A nanobody against a PRD domain-containing protein from Erysipelotrichales

The nanobody covers a patch of helices and loops where greasy and aromatic side chains lie among charged ones. The patch belongs to a PRD domain-containing protein from Erysipelotrichales, and the sequence shown may be a single domain of it. All structures and changes in binding here come from computation, and none is measured.

Target: FITLHIHSAISVNKVGQSMEVMRVIREFFKKLQADLNIRIDANSLSYIRLMNHIKFLLLRLNNNEELQMDITEFTKEKFPFAYEQARVLCEQLSHVLRKDLPDSELGYLALHMERILSSTSIS

Starting nanobody: QVQLQESGGGLVQAGGSLRLSCAASGSILSDGLTGWYRQAPGKQREFVAISIGTVAGYAGSVKGRFTISRDNAKNTVYLQMNSLEPEDTAVYYCNVFSEAHNYWGQGTQVTVSA

A model of the two together, with the target as the first chain:
């Protein structure tokens, strides 16, 4: 009885957190599209891959796990604009999650950002 | 799920060349992140080369000597290693990052003799 209530509260908290994360991501890309006068297709493979990546990012955070490899310096050097957008997104996610994201997450988010940005068109 | 198998390692004299191959089973994305890493005895696994699309990056110690490439029709990633030095001696691992996961091969030994 008590165990069922605890599991239900944990499930509600995780659903609420996931909904907040999804809202942050949608608002981030809405602002990015407006600021750059571009269209980002939320049904694109690159966007879907980002969302899937963020799902596993949340799982890693919940398990106190980090990515095995850090590609942050590579992405900062080769994709500086995508890197800066990923840094902004990381800050917004950290705020909502009330948790610092490991540095290794930034490099992979920058990679996903570059994939999305390189597939866009000017609106 | 992606399974990777490296080949092409062996013993070579300093100044020589080797070409490593990494055959993938399962789907890898034509625009996916692929890479090569190496681990010398007693050391942590270190970055060697990485590519996505037409963009490649290299560790400073191998830049200008090593070239990463891929053949999407053969689902294979390559590492061309030229001007090999004894310090390049290591087990070389192929890596693919796909669908939020890192996949690793079993490794292939490269030994460079003076």
């Amino acid at each position: 009885f008590i165990t069922l209530h605890i599991h239900s509260a944990i499930s509600v908290n995780k659903v609420g957190q996931s909904m907040e994360v999804m809202r942050v991501i949608r608002e981030f890309f809405k602002k990015l599209q407006a600021d750059l006068n571009i269209r980002i297709d939320a049904n694109s493979l690159s966007y879907i891959r980002l969302m899937n990546h963020i799902k596993f990012l949340l799982l890693r955070l919940n398990n106190n796990e980090e990515l095995q490899m850090d590609i942050t310096e590579f992405t900062k050097e080769k994709f500086p604009f995508a890197y800066e957008q990923a840094r902004v997104l990381c800050e917004q996610l950290s705020h909502v999650l009330r948790k610092d994201l490991p540095d290794s997450e930034l490099g992979y988010l920058a990679l996903h950002m570059e994939r999305i940005l390189s597939s866009t068109s000017i609106s | 799920q992606v399974q990777l198998q490296e080949s092409g390692g062996g013993l070579v004299q300093a100044g020589g060349s080797l070409r490593l191959s990494c055959a993938a089973s399962g789907s890898i994305l034509s625009d996916g992140l692929t890479g090569w890493y190496r681990q010398a005895p007693g050391k942590q696994r270190e970055f060697v080369a990485i590519s996505i699309g037409t963009v490649a990056g290299y560790a400073g110690s191998v830049k200008g000597r090593f070239t990463i490439s891929r053949d999407n029709a053969k689902n294979t990633v390559y590492l061309q290693m030229n001007s090999l030095e004894p310090e390049d001696t290591a087990v070389y691992y192929c890596n693919v990052f796909s669908e939020a996961h890192n996949y690793w091969g079993q490794g292939t030994q490269v030994t460079v003799s003076a």

Numbering is sequential along each chain. Each round edits the parent, the best nanobody so far, and is compared with it.

Is predicted binding weaker or stronger with L29->I, I52->L, F97->L and H101->V? Much weaker. In the parent, L29 lies against the target's R49, I52 against its F79, L111 and R115, F97 against its H53 and Y108, and H101 against its F56. The variant cannot be placed reliably, so no single edit can be blamed. The parent stays.

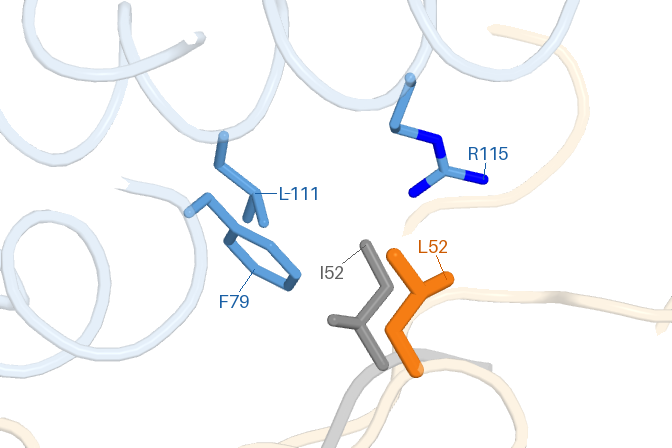
I52->L beside target F79, L111 and R115, with the old side chain gray, the new one orange and the target's residues blue. In every panel, a dashed line is a polar contact in that particular model; the description keeps to bonds found in a majority of the models.

Does the V55->I, F97->W, E99->D variant hold the target more tightly? Seemingly not; its predicted grip loosens, and it is dropped. The parent's V55 rests on target K78 and F79, and its E99 forms a salt bridge with target R49. Aspartate has a shorter reach and tryptophan needs more room than F97, but with the pose uncertain these are only possible causes.

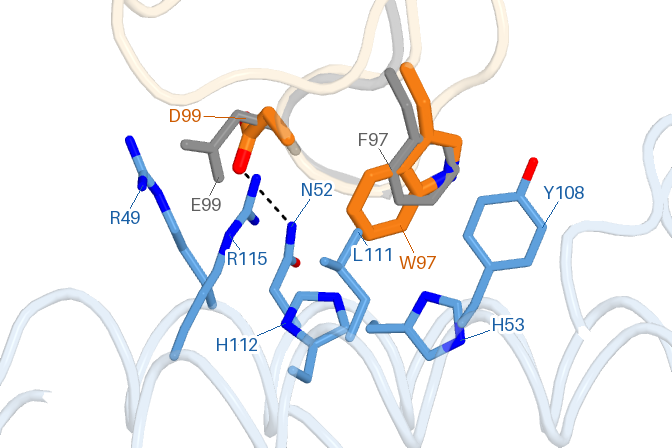
F97->W and E99->D near target R49, H53 and Y108.

What do A56->M, E99->V and H101->W do to binding? They are predicted to impair it, and the parent remains. Valine at 99 gives up the bridge to target R49, and tryptophan at 101 loses the contact with target F56. Methionine, like the alanine before it, only grazes target F74 and K78. The losses apparently go uncompensated.

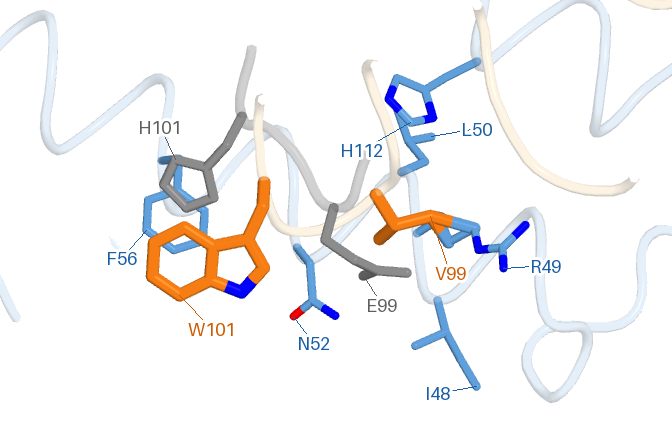
E99->V and H101->W near target R49, N52 and F56.

Are V55->A, G57->Y, A100->D and H101->T expected to increase affinity? No; a large decrease is expected, and none is kept. The edits trim the side chain facing target K78 and F79, add a ring near its F74, and replace both CDR3 residues touching its F56. No dependable pose shows which change matters.

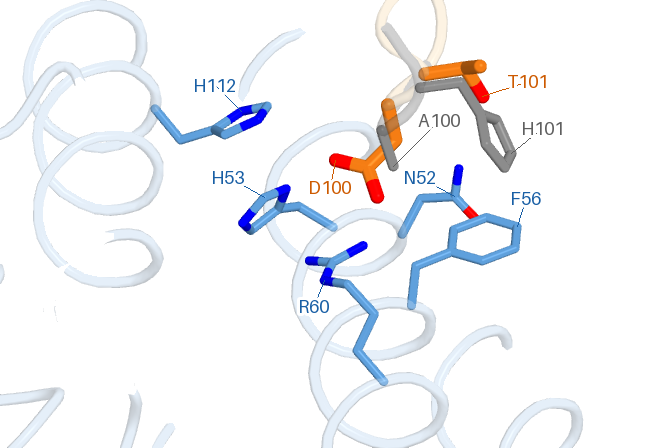
A100->D and H101->T near target H53, F56 and R60.

Weaker or stronger in the prediction: the nanobody with G32->D, G57->L and E99->N? Neither, so the parent stays. D32 bridges to target R49 and R115, while L57 and L33 settle against target F74, with L57 also reaching K78. However, N99 lacks the old bridge to R49, I50 leaves target I71, and F97 leaves target H53. Gains and losses seem to cancel.

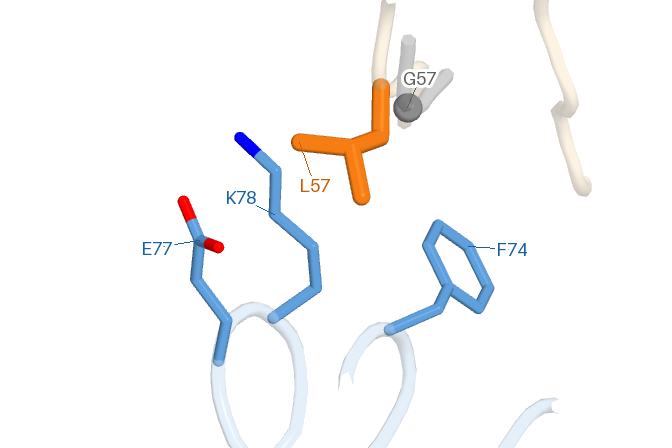
G57->L beside target F74, E77 and K78.

Do L29->V, I50->R and F97->L tighten the hold? Seemingly not; the modelled grip loosens sharply, and the edits are discarded. The parent's I50 sits on target I71 and F74, a greasy spot where burying arginine's charge could be costly. That is an inference, since the pose is unresolved and two other edits accompany it.

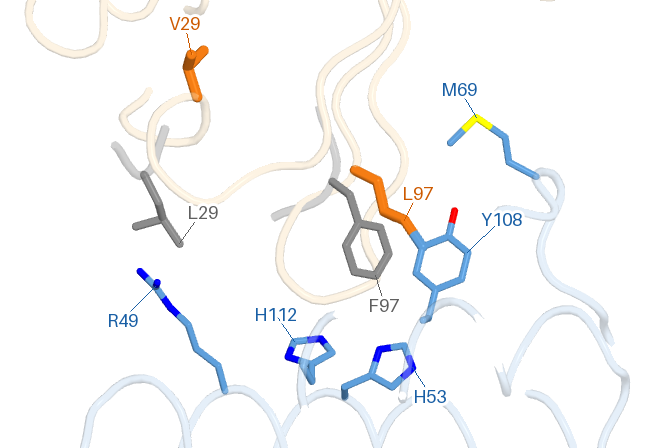
F97->L and L29->V near target R49, H53 and Y108.

How do L29->P, A56->P, G57->E and A100->F affect binding? They are predicted to impair it badly, leaving the parent in place. Prolines restrict the backbone in CDR1 and CDR2, and a ring replaces the small alanine next to target H53 and F56. Either might disturb the fit, but there is no trustworthy pose to check.

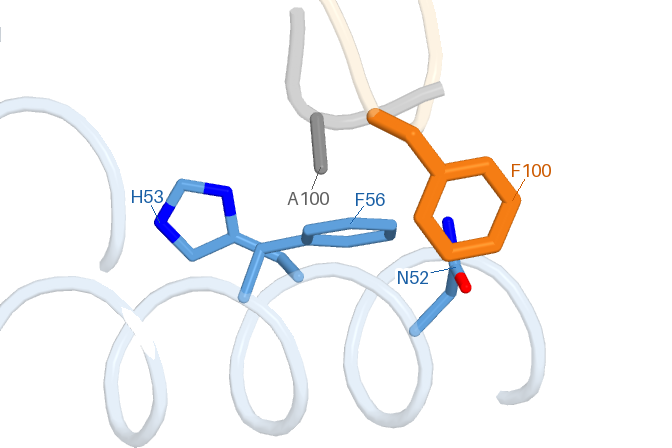
A100->F near target N52, H53 and F56, with the variant laid onto the earlier design's pose.

Should I52->L, V55->H and N102->V raise affinity? Yes, an increase is expected, and this variant becomes the parent. L52 keeps target F79 and L111 and exchanges R115 for F74, while H55 preserves the contacts with target K78 and F79. V102 rests on target M69, where the asparagine only brushed nearby residues, and the nanobody's L33, I50 and N95 now meet M69 too.

Enclosing that flexible, greasy methionine plausibly outweighs the losses: D31's bridge to target R49, L33's contact with target L111, and A100's with target H53. I52->L also appears in the weaker first round, so its company matters.

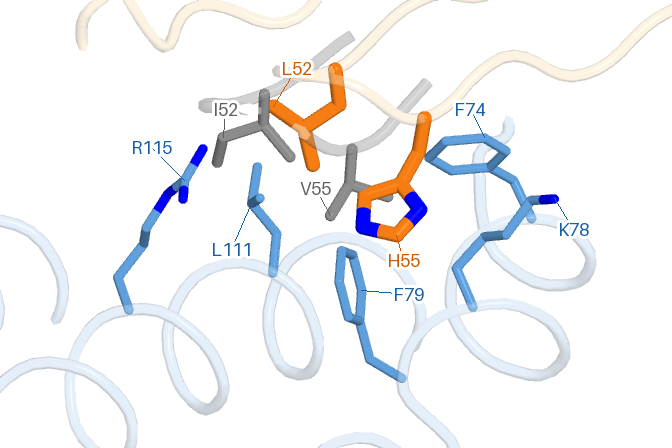
I52->L and V55->H among target F74, K78, F79, L111 and R115.

With D31->G, A56->T and G57->K, is the modelled binding weaker or stronger? Stronger, and all three are carried forward. Where glycine only skimmed target F74, K57 lays its long chain against the ring and forms a salt bridge with target E77. T56 gains a backbone hydrogen bond to target K78, and A100 gains one to target R60. Position 31 loses its backbone bond to target R115, and I50 slips off target I71. Lysine's mix of grease and charge suits its neighbors, though the credit belongs to the set.

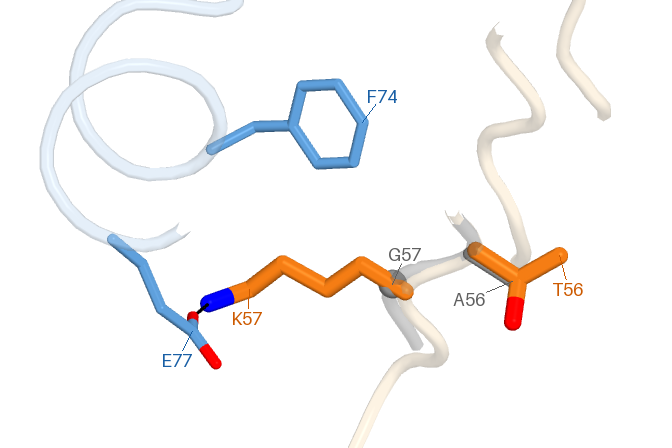
A56->T and G57->K beside target F74 and E77.

Does the L29->I, I50->V, E99->R variant grip more tightly? Seemingly not; its predicted hold is far looser, and the parent stands. Valine shortens the side chain touching target M69 and F74, and arginine puts a positive charge near target R49. Poorer filling and repulsion are both plausible, but the variant has no reliable placement.

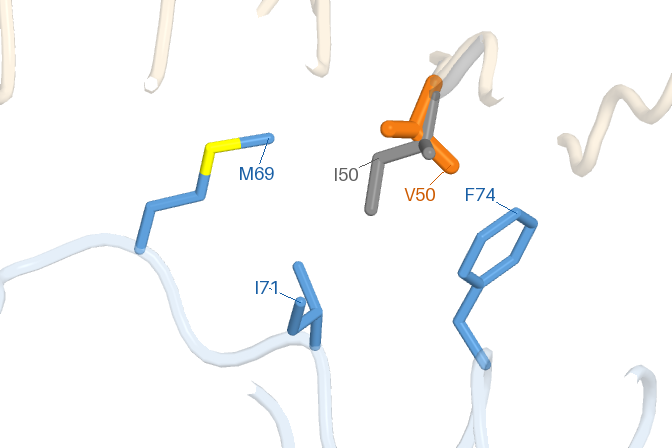
I50->V near target M69, I71 and F74, with the variant laid onto the earlier design's pose.

What happens to binding with I50->F, L52->N and E99->W? A severe loss is predicted, and the variant is set aside. The parent's I50 and L52 flank target F74. One becomes bulkier and the other polar, which may spoil that nonpolar fit, although the new contacts cannot be determined.

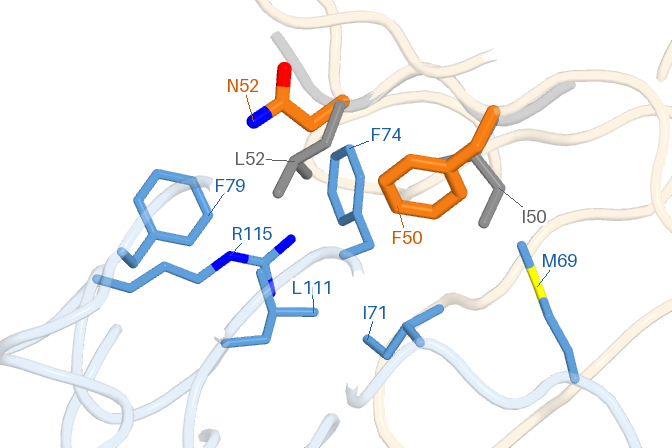
L52->N and I50->F near target M69, F74, F79 and L111, with the variant laid onto the earlier design's pose.

Are I50->V, L52->G, N95->K and F97->I expected to improve affinity? No; a steep fall is expected, and nothing is retained. Glycine removes the side chain touching target F74, F79 and L111, lysine brings charge toward target M69, and isoleucine replaces the ring against target H53, Y108 and L111. With the pose in doubt, these effects cannot be separated.

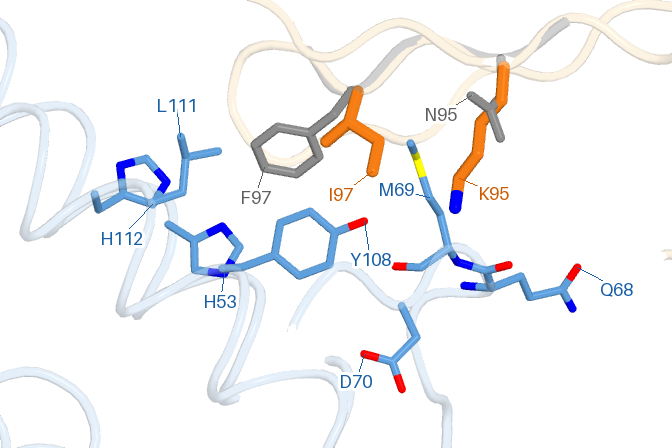
F97->I and N95->K near target H53, M69 and Y108, with the variant laid onto the earlier design's pose.

Weaker or stronger, as computed, with L29->F, I50->R and T56->E? Far weaker, so the parent is unchanged. Arginine again replaces a nonpolar contact, now with target M69 and F74, and glutamate replaces the threonine whose backbone bonds to target K78. Both variants carrying R50 lack a credible pose, which casts suspicion on it without isolating it.

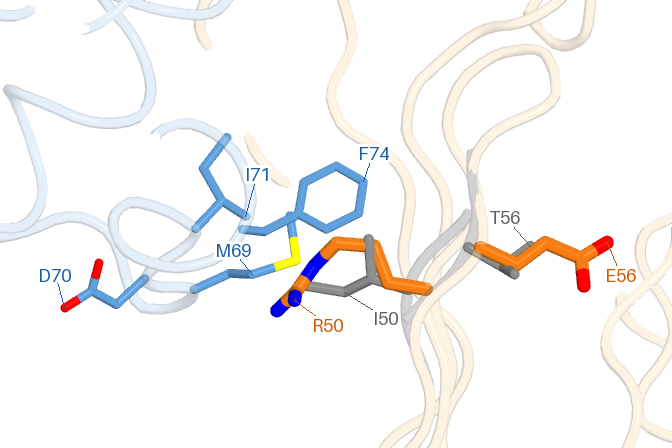
I50->R and T56->E near target M69, I71 and F74.

Do L33->F, G35->N and A100->V give a firmer hold? Seemingly not; the predicted grip is much looser, and they are dropped. The parent's L33 touches target M69 and I71, G35 grazes M69, and A100 meets target F56. Every replacement is larger, so crowding is possible, but no settled pose confirms it.

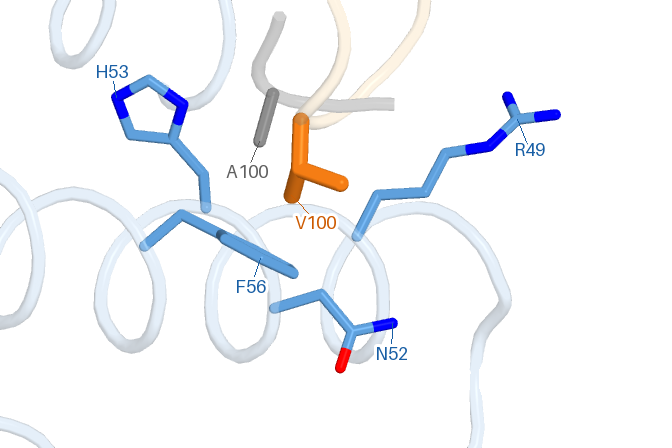
A100->V near target R49, H53 and F56.

What is the effect of T34->M, L52->V and K57->E? Binding is predicted to suffer greatly, and the parent is kept. Valine has less reach toward target F74, F79 and L111, and glutamate puts a like charge where lysine paired with target E77. Repulsion is a reasonable guess, given no clear pose.

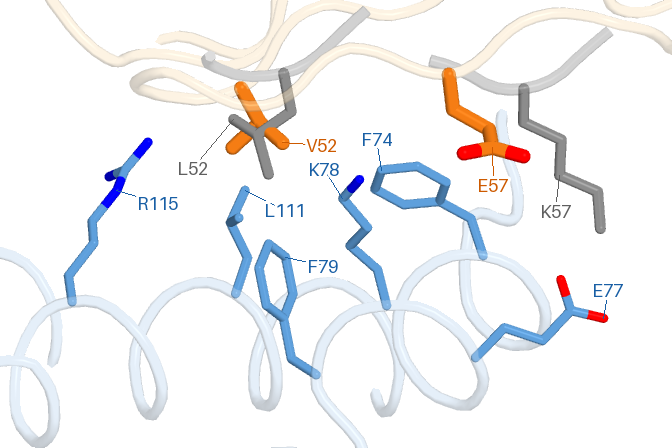
L52->V and K57->E near target F74, E77, F79 and L111.

Should T54->S, K57->Y and F97->L increase affinity? No; a large drop is expected, and the parent stays. T54 has no lasting contact with the target, but tyrosine cannot reproduce K57's salt bridge to target E77, and leucine removes the ring beside target H53 and Y108. The uncertain pose leaves the cause open.

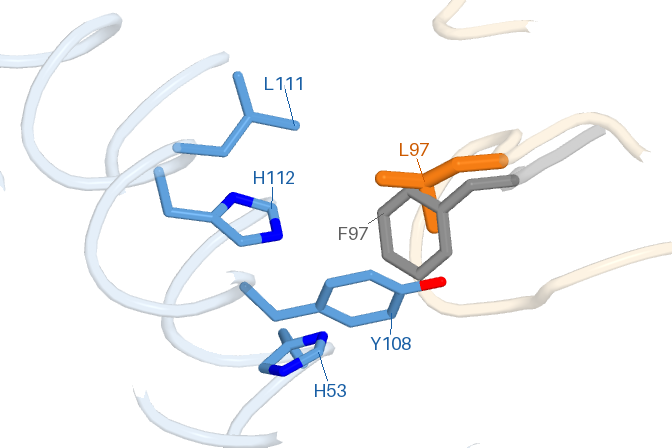
F97->L near target H53, Y108 and L111.

Is predicted binding weaker or stronger after L29->S, G35->L and L52->Y? Much weaker, and the edits are not kept. Y52 retains target F74, F79 and L111, and L35 reaches target M69, but L33 and I50 lose M69. S29 no longer brushes target R49, and T56 loses its bond to target K78. G31 gains a backbone bond to target R115, and L33 shifts to target F74 and L111. The added bulk may displace a better arrangement, though the contacts hardly explain so large a loss.

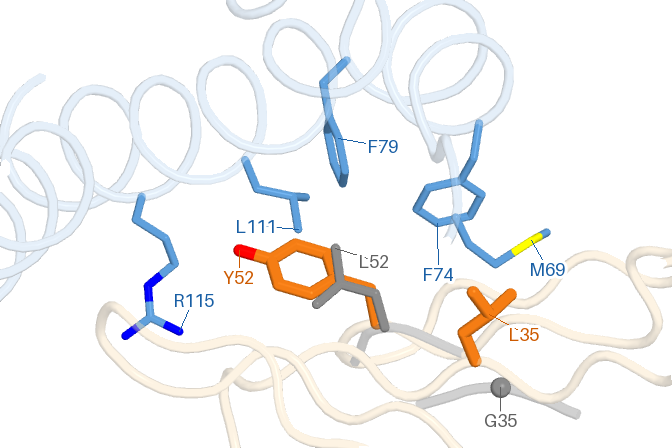
L52->Y and G35->L near target M69, F74, F79 and L111.

Does the L33->V, F97->L, A100->D, H101->V variant hold on more tightly? Seemingly yes; it is predicted to bind better and becomes the parent. V33 keeps target M69 and I71. L97 leaves target H53 and L111 for L67, M69 and I71, still touching Y108. D100 forms a salt bridge with target R60, hydrogen bonds to H53 and, through backbone, to Y108, and nestles against those rings and F56. V101 gives up F56.

Elsewhere, I50 regains target I71, K57 reaches target E73, and G31 bonds to target R115. F97->L, A100->D and H101->V have all appeared in weaker variants, so their value probably depends on the surrounding residues.

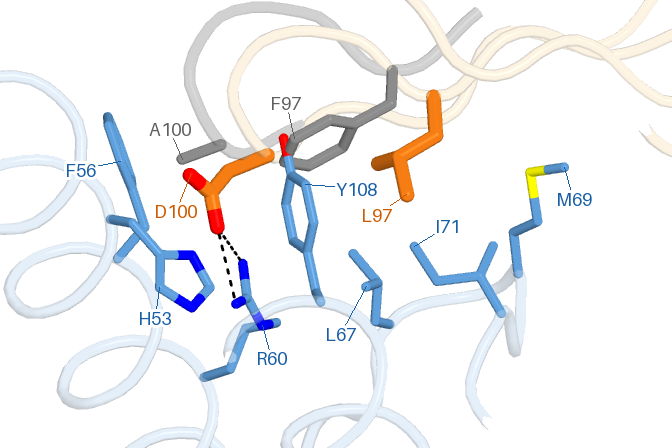
A100->D and F97->L among target H53, F56, R60, L67, M69, I71 and Y108.

What do I50->L, L52->S and E99->P do to binding? They are predicted to impair it heavily, and the parent stands. Leucine reshapes the side chain against target M69, I71 and F74, and serine withdraws grease from F74, F79 and L111. Proline could disturb the backbone where E99 bonds to target Y108. No reliable pose distinguishes these possibilities.

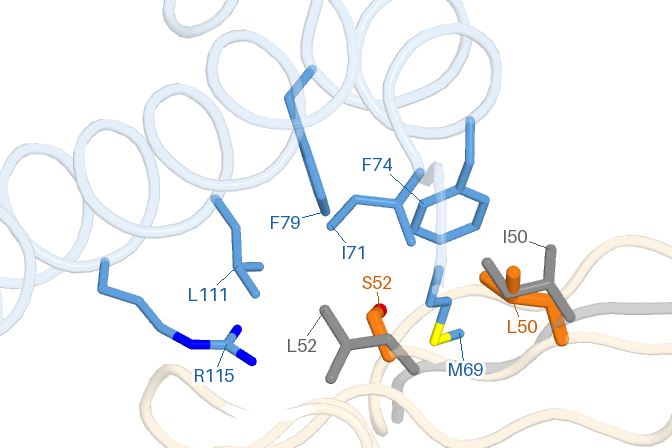
I50->L and L52->S near target M69, I71, F74, F79 and L111.

The best design combines the edits of rounds 8, 9 and 18. It is predicted to bind far better than the start, with a confidently modelled interface.

Final nanobody: QVQLQESGGGLVQAGGSLRLSCAASGSILSGGVTGWYRQAPGKQREFVAISLGTHTKYAGSVKGRFTISRDNAKNTVYLQMNSLEPEDTAVYYCNVLSEDVVYWGQGTQVTVSA

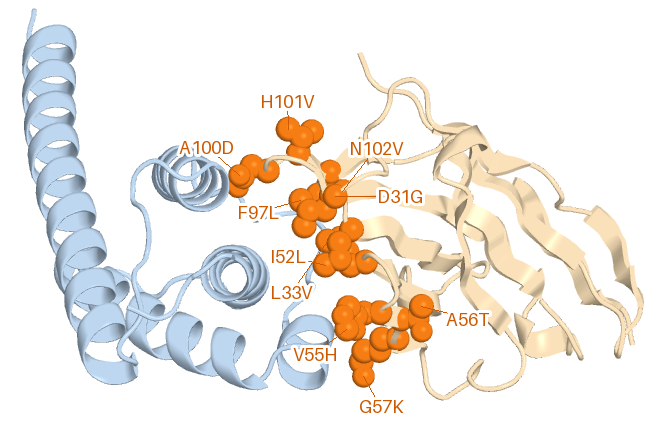
The whole final complex, with the target pale blue, the nanobody pale orange and side chains that differ from the start as orange spheres.

The predictions favor medium-sized nonpolar side chains over the target's greasy center. The nanobody's V33, I50, L97 and V102 gather around target M69, and L52 covers target F74, F79 and L111, with H55 alongside. At the edges they favor matched charges: lysine at 57 for target E77, and aspartate at 100 for target R60 and H53 when combined with the other edits of round 18. Backbone hydrogen bonds to target K78, Y108 and R115 complete the interface, while a salt bridge to target R49 appears dispensable.

The predictions disfavor variants that replace L29 or I50, put something smaller, polar or aromatic in place of L52, or put glutamate or tyrosine at 57. Every edit comes with others, so these preferences apply most safely to combinations.